The target was toxin RelG from Flavisolibacter ginsenosidimutans.

Target sequence: MYKVFVSEKVENEVKKIPIQYAKKIVEKINLLSENPRPYGNNKLSGFDNLYRIRVGIYRIIYTIEDEILTVEVVKVDHRNSAYK

Starting nanobody, numbered sequentially along the chain: QVQLVESGGGLVQAGGSLRLSCAASGRTSSINAMGWFRQAQGKEREFVATIDWSGGSTYYTNSVKGRFTISRDDATNTVYLQMNSLKPEDTAIYYCAASRINSLLLGRYGGAYNYWGQGTQVTVSS

Folding the sequences together gives this model.
Amino acid sequence: MYKVFVSEKVENEVKKIPIQYAKKIVEKINLLSENPRPYGNNKLSGFDNLYRIRVGIYRIIYTIEDEILTVEVVKVDHRNSAYK
Amino acid sequence: QVQLVESGGGLVQAGGSLRLSCAASGRTSSINAMGWFRQAQGKEREFVATIDWSGGSTYYTNSVKGRFTISRDDATNTVYLQMNSLKPEDTAIYYCAASRINSLLLGRYGGAYNYWGQGTQVTVSS
């Protein structure tokens, strides 16, 4: 089981997202506490320990520290520039 | 691996007070936040209050602000909900929940919570 940390920046990002997507994003973030490398995750090239998962038109960017069982969510944003 | 046990529910007259308790046991080191939700008959479960574990910060739904107070006792892993100035519309089953996420704002979503209690009934008569 992993602890999941979410910064004030990420809280503010989720606050701006329509509630139907925000609920799904929160559920996906919570599931990282059980499995930080779910099916469909991508390790981001050029970075140590940085991962991405998708939730609809949004993505969640996070880090994994296995030695201390910790996930840190660093960004939640749109996959593209068009906002719907 | 975490068990939550609510207590303190019951029948109370409008304008009265109740204090709910939620004792957490088991592998509690994984908890980053605890909260209260409620579900009235025929309605969706709704957020009431949350408290983060590290800073003791709290967040409340608007309808209970100024009337309800969430607090915690670090020594016993127990969270309380002090409910004052109770109204008939506060009648519901109250659920305690615990999360591995350290976020007050995300804690208003039920999907942020990994562990749930069985609920305690609060009935406020007019």

All structures and effects on binding described here were computed, not measured.

The first design, I101G+A112L, was predicted to be strongly destabilizing for binding relative to the starting nanobody, which remained the reference. In the binder's CDR3 loop, Ile101 had rested against Val4, Ile29 and Asn30 of RelG, while Ala112 only grazed the target's Val26 and Asn30. The variant could not be placed on the target reliably. Glycine removed a hydrophobic side chain and leucine added bulk, and either change could have been responsible.

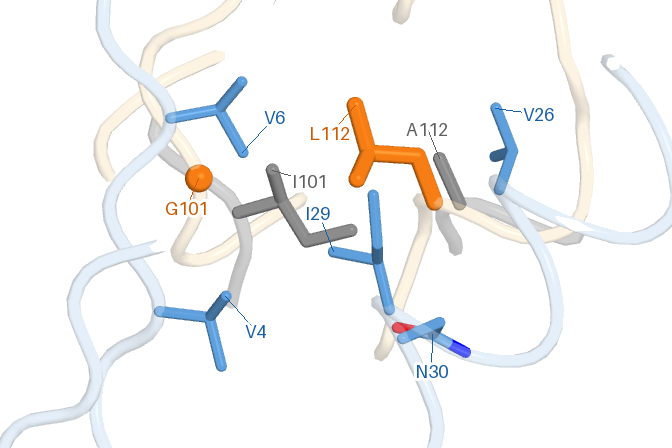
The I101G+A112L substitutions near RelG Val4, Val26, Ile29 and Asn30, with old side chains in gray, new ones in orange and target residues in blue. The close-ups each come from a single predicted structure, whose polar contacts are dashed; only those that persist from model to model count as bonds in the text.

Computed against the reference, N102D was flat for binding and was not kept. Like the original CDR3 asparagine, the aspartate paired its backbone with RelG Val4 and lay against Phe5. It gained a salt bridge to the target's Lys3 but gave up a hydrogen bond to the Val6 backbone. Binder residues 104 and 105 acquired backbone bonds to RelG Glu11, while residues 29, 100 and 101 lost contacts with Lys3 or Val4. The gains and losses apparently cancelled.

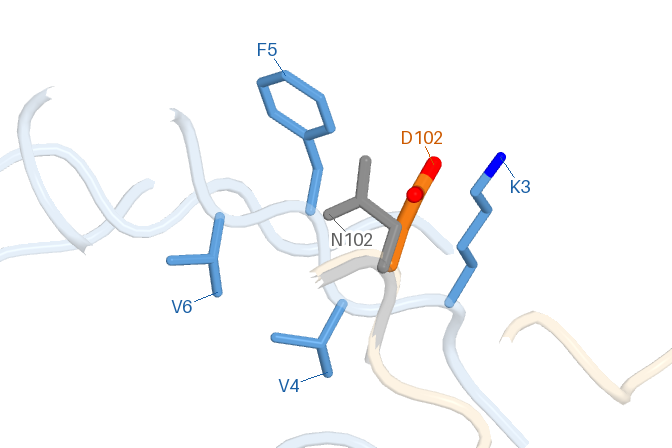
The N102D substitution beside RelG Lys3, Val4, Phe5 and Val6.

The predicted effect of S103R on binding was highly unfavorable. The binder's Ser103 had sat against RelG Glu11 and hydrogen-bonded to it, but with arginine no dependable complex emerged. Although its charge complements glutamate, arginine was probably too long for a site suited to a short hydroxyl side chain.

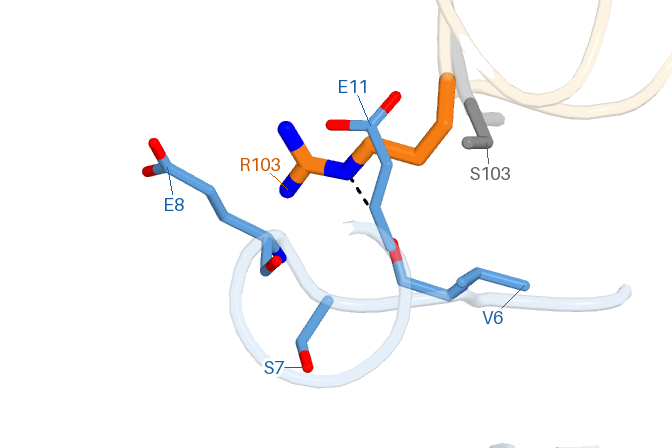
The S103R substitution near RelG Val6, Ser7, Glu8 and Glu11.

N102G was modelled as stabilizing and became the reference. Glycine preserved the backbone bond to RelG Val4 while giving up the asparagine's contacts with Phe5 and Val6. Around it, the binder's Asn32 bonded to the target's Val4 backbone, Ser103 settled against its Val6, and the Leu104 backbone bonded to its Glu11. Removing the side chain may have let these neighbors fit more closely.

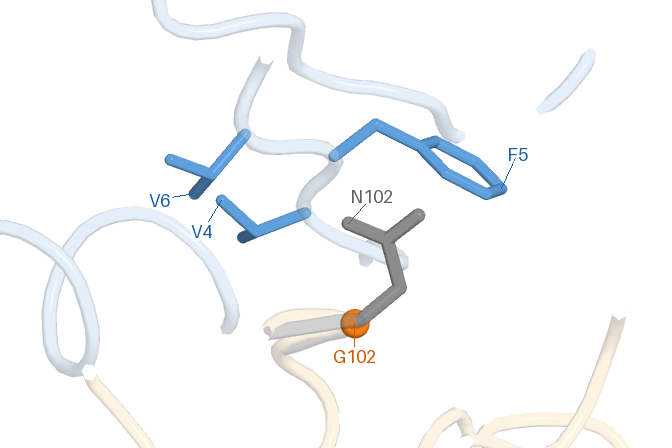
The N102G substitution alongside RelG Val4, Phe5 and Val6.

Set against this reference, Y113R gave a strongly negative prediction for binding. Tyr113 in CDR3 had only brushed RelG Asn30, yet the arginine variant had no well-defined binding mode. So marginal a contact did not explain the loss, although a positive charge may have been unwelcome near this lysine-rich target.

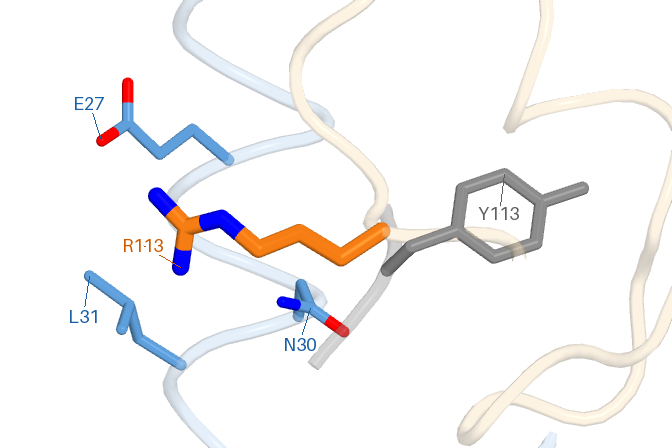
The Y113R substitution near RelG Glu27, Asn30 and Leu31.

G110E had a highly favorable computed effect on binding and was carried forward. Neither glycine nor glutamate at this CDR3 position made lasting contact with RelG. Elsewhere, the binder's Leu105 gained packing against the target's Val14, and Leu106 against its Ile29, while the Ser29 bond to RelG Lys3 and the Ser103 packing on Glu11 disappeared. The benefit was presumably indirect: replacing a flexible glycine may have steadied the loop, or the negative charge may have complemented the basic target at a distance.

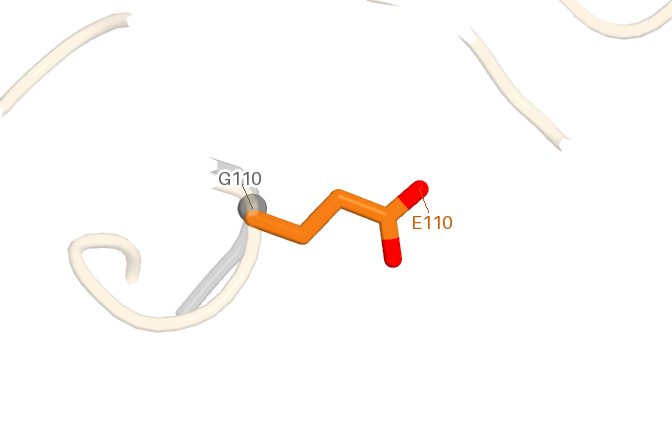
The G110E substitution, with no target residue close enough to be drawn.

A112I was predicted to destabilize binding severely. Where the CDR3 alanine had skimmed RelG Val26 and Asn30, isoleucine pressed against Val26. However, Asn32 in the binder's CDR1 lost its hold on the target's Lys3, Val4 and Phe5. The branched side chain may have shifted the nanobody enough to loosen another part of the interface.

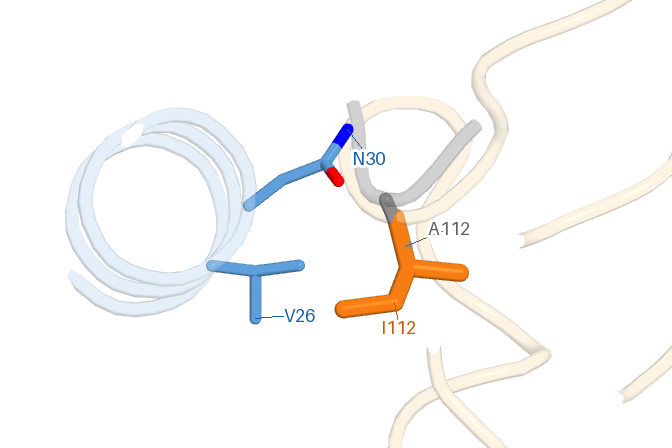
The A112I substitution next to RelG Val26 and Asn30.

For G111A, the computed outcome was essentially flat, and the reference stood. The binder's Gly111 had bonded through its backbone to RelG Asn30. Alanine retained that bond and added contact with the target's Val26 and Glu27. There was evidently room for a methyl group along this helix, but little to gain from it.

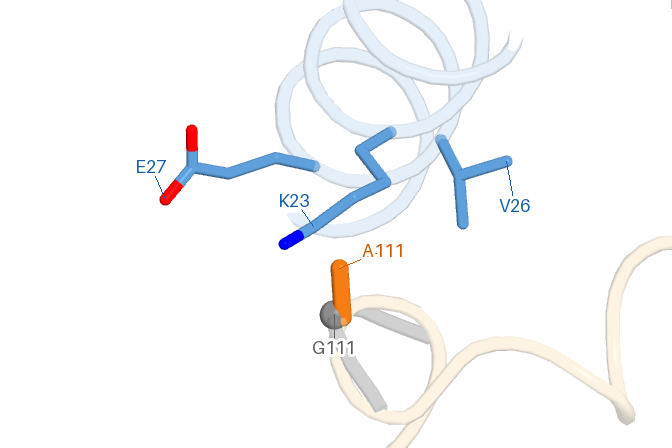
The G111A substitution near RelG Lys23, Val26 and Glu27.

R100K+Y113D had a very unfavorable predicted effect on binding. Arg100 in CDR3 had lain against RelG Met1 and Ser33, hydrogen-bonded to Ser33 and the Val4 backbone, and formed a salt bridge with Glu34. The binder's Tyr113 had scarcely reached the target's Asn30. The variant yielded no trustworthy complex. Lysine keeps the charge of arginine but lacks its broad hydrogen-bonding guanidinium group, a possible cost that could not be separated from that of the aspartate.

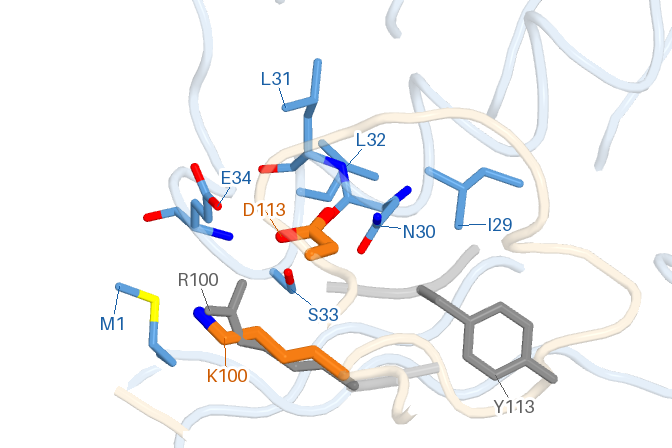
The R100K+Y113D variant laid onto the earlier design's pose, near RelG Met1, Asn30, Ser33 and Glu34.

I101L+G111F was also modelled as strongly destabilizing. Neither the packing of the binder's Ile101 on RelG Val4, Ile29 and Asn30 nor the Gly111 backbone bond to Asn30 could be followed in the variant, whose placement was uncertain. Leucine branches differently from isoleucine, and phenylalanine needs far more room than the alanine tolerated at 111. Either could have spoiled the fit.

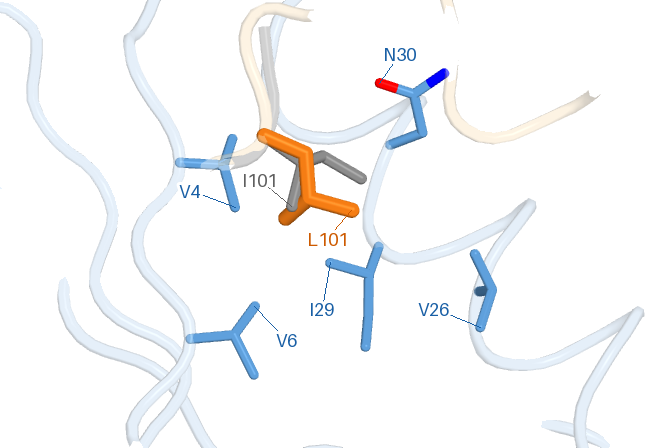
The I101L substitution among RelG Val4, Val6, Val26, Ile29 and Asn30.

Compared with the reference, S30W was computed to be sharply negative for binding. The CDR1 serine had been at the fringe of RelG Met1 and Lys3. Tryptophan lay against Met1, and the binder's Ser103 regained packing on the target's Glu11, but nearby Asn32 lost its contacts with RelG Lys3, Val4 and Phe5. As with A112I, a new hydrophobic contact seemed to come at the expense of CDR1's grip on the strand.

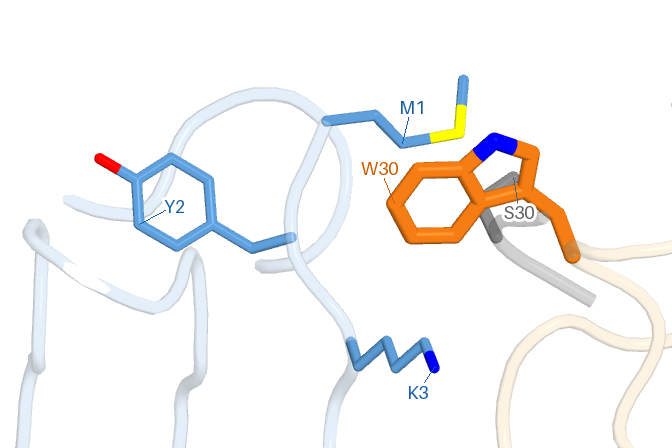
The S30W substitution beside RelG Met1, Tyr2 and Lys3.

The predicted effect of G111N was approximately null, and it was not adopted. Asparagine kept the glycine's backbone bond to RelG Asn30 and also touched the target's Glu27. Together with the alanine result, this suggested that the main chain did the useful work at this position.

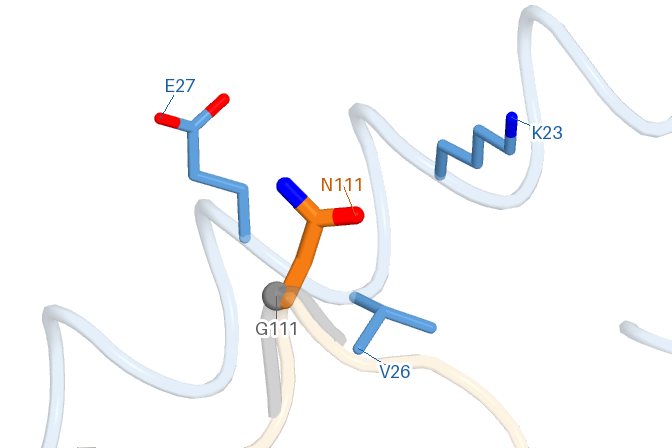
The G111N substitution near RelG Lys23, Val26 and Glu27.

I31F was modelled as neutral for binding, leaving the reference unchanged. Isoleucine and phenylalanine at this CDR1 position both made only glancing contact with RelG Lys3. The aromatic ring apparently found no target surface to cover.

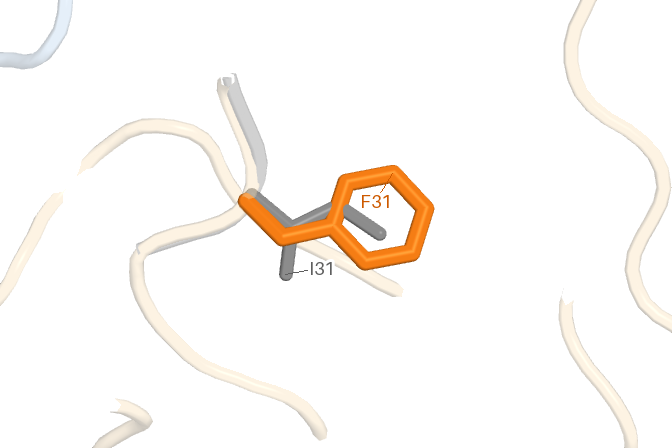
The I31F substitution, with no target residue near enough to be shown.

For S103T+L105F, the computed outcome was negative for binding. In CDR3, threonine preserved the serine's hydrogen bond to RelG Glu11 but not its packing on Val6. Phenylalanine covered the target's Glu11, Val14 and Lys15, as leucine had, and showed a backbone bond to Glu11. The binder gained contacts from Ser29 to RelG Lys3 and from Tyr109 to Ile19, but Asn32 slipped off the target's Lys3 and Leu106 off its Ile29. The larger pair may have seated the loop less well, though neither substitution was tested alone.

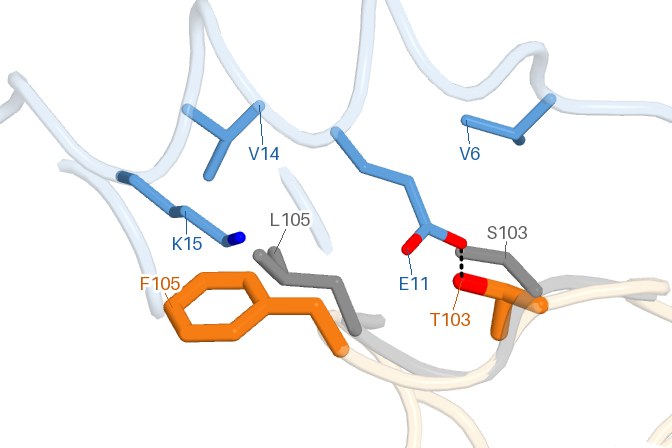
The S103T+L105F substitutions near RelG Val6, Glu11, Val14 and Lys15.

G102Q+Y113V had a favorable predicted effect on binding and became the reference. Glutamine maintained the backbone bond to RelG Val4 and restored the packing on Phe5 that glycine lacked. Valine, like the tyrosine before it, hardly touched the target's Asn30. The Phe5 contact offered a plausible explanation, but the credit could not be divided between the substitutions.

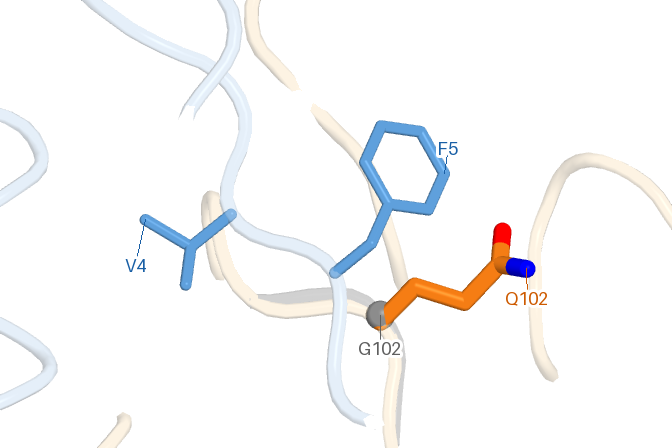
The G102Q substitution beside RelG Val4 and Phe5.

Q102N, which restored the starting residue, was predicted to be destabilizing and was discarded. Asparagine still bonded to the RelG Val4 backbone and lay against Phe5, and the binder's Ser29 even recovered its bond to the target's Lys3. These contacts did not account for the decline. Since glycine and glutamine each outperformed asparagine, length alone was no explanation either; asparagine may simply have fitted this stretch of backbone less comfortably.

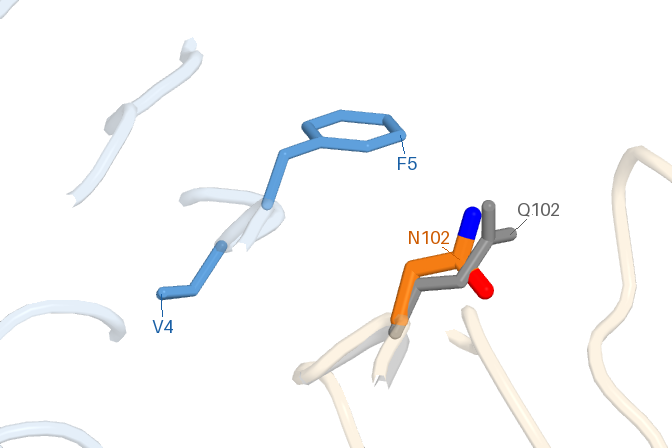
The Q102N substitution beside RelG Val4 and Phe5.

Relative to the reference, L105N was computed to be negative for binding. Asparagine kept the leucine's backbone bond to RelG Glu11 and its packing on Glu11 and Lys15, but no longer reached Val14. The binder's Leu106 also lost the target's Ile29, while the Val113 backbone gained a bond to RelG Asn30. A polar amide was probably a poor replacement for leucine on this nonpolar patch of helix.

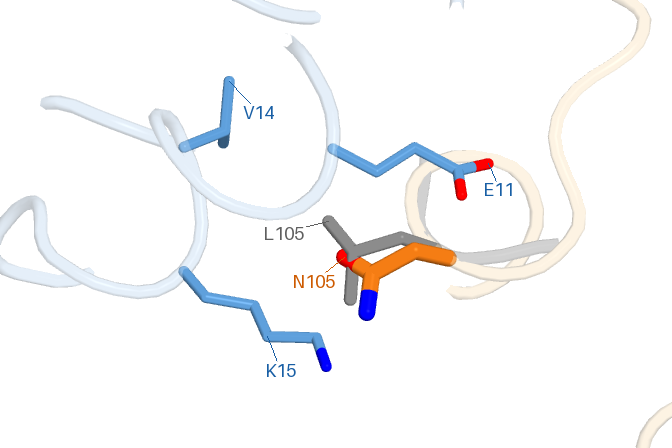
The L105N substitution near RelG Glu11, Val14 and Lys15.

The modelled effect of R100G on binding was highly unfavorable. The backbone bond to RelG Val4 survived, but all the arginine's side-chain interactions with Met1, Ser33 and Glu34 were gone. The binder's Asn114 and Tyr115 came into contact with the target's Met1, while Asn32 lost its contacts with RelG Val4 and Phe5. This single substitution indicated that the arginine side chain was an anchor for which backbone pairing could not compensate.

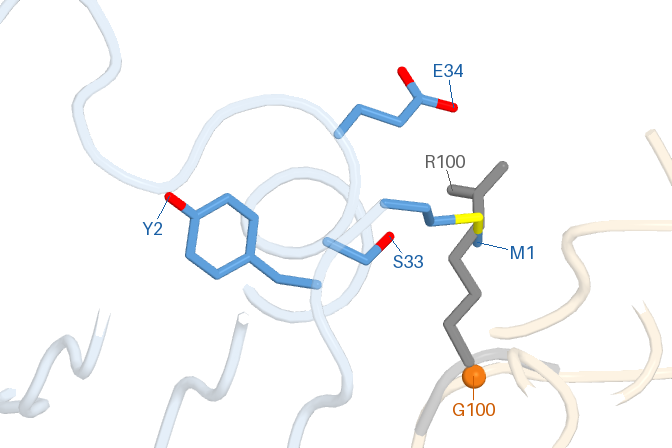
The R100G substitution near RelG Met1, Tyr2, Ser33 and Glu34.

A112T was predicted to be strongly destabilizing. Threonine met RelG Val26 more fully than alanine had, and the binder's Gln102 gained a backbone bond to the target's Val6. However, Leu105 and Leu106 in CDR3 lost their packing on RelG Val14 and Ile29, respectively. Polar threonine and nonpolar isoleucine thus both fared badly here, suggesting that size or branching mattered more than polarity.

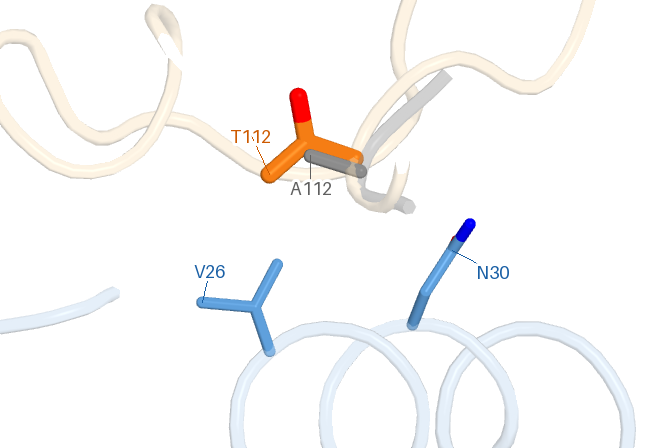
The A112T substitution next to RelG Val26 and Asn30.

The best design overall was the one reached with G102Q+Y113V, which differed from the starting nanobody by N102Q+G110E+Y113V. It was predicted to bind far better than the start, with a confidently modelled interface.

Final sequence: QVQLVESGGGLVQAGGSLRLSCAASGRTSSINAMGWFRQAQGKEREFVATIDWSGGSTYYTNSVKGRFTISRDDATNTVYLQMNSLKPEDTAIYYCAASRIQSLLLGRYEGAVNYWGQGTQVTVSS

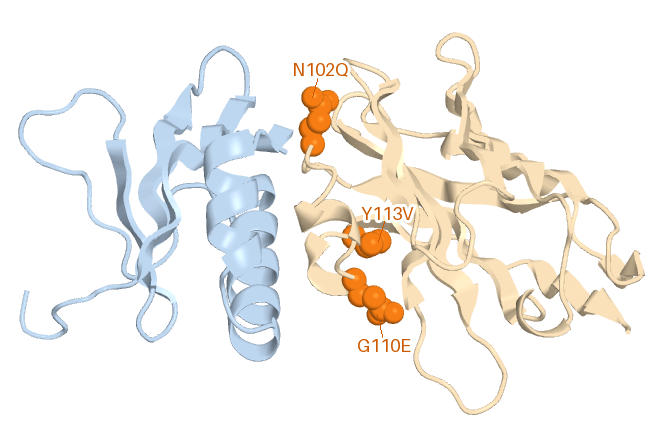
The whole final complex, with RelG in pale blue, the nanobody in pale orange and the side chains that differ from the start as orange spheres.

The predictions favored a binder whose CDR3 paired with RelG's N-terminal strand and packed against the adjoining helices. Along the strand, the backbones of binder residues 100 and 102 bonded to the target's Val4, supported by Asn32 from CDR1. Position 100 called for arginine, reaching RelG Met1, Ser33 and Glu34, and position 102 did best with glutamine against the target's Phe5. A small hydroxyl side chain at 103, together with the backbones of 104 and 105, engaged RelG Glu11.

The nonpolar surface formed by RelG Val4, Val6, Val14, Val26 and Ile29 was covered by the binder's Ile101, Leu105 and Leu106, with Tyr109 lying along the target's Ala22, Lys23 and Val26. Of these binder residues, only Leu105 was changed alone, and leucine was preferred to asparagine. The Gly111 backbone and Asn114 of the binder bonded to RelG Asn30, and position 111 tolerated alanine or asparagine without benefit. Glutamate was strongly favored over glycine at 110 despite making no steady contact, while valine at 113 was compatible with the best design but never assessed separately.

The predictions argued against removing the side chain at binder position 100, placing arginine at 103 or 113, or introducing tryptophan at 30 or a branched residue in place of Ala112. Extra contact at the margins was of little value when it coincided with Asn32 leaving the target's strand or the CDR3 leucines losing part of their hydrophobic packing.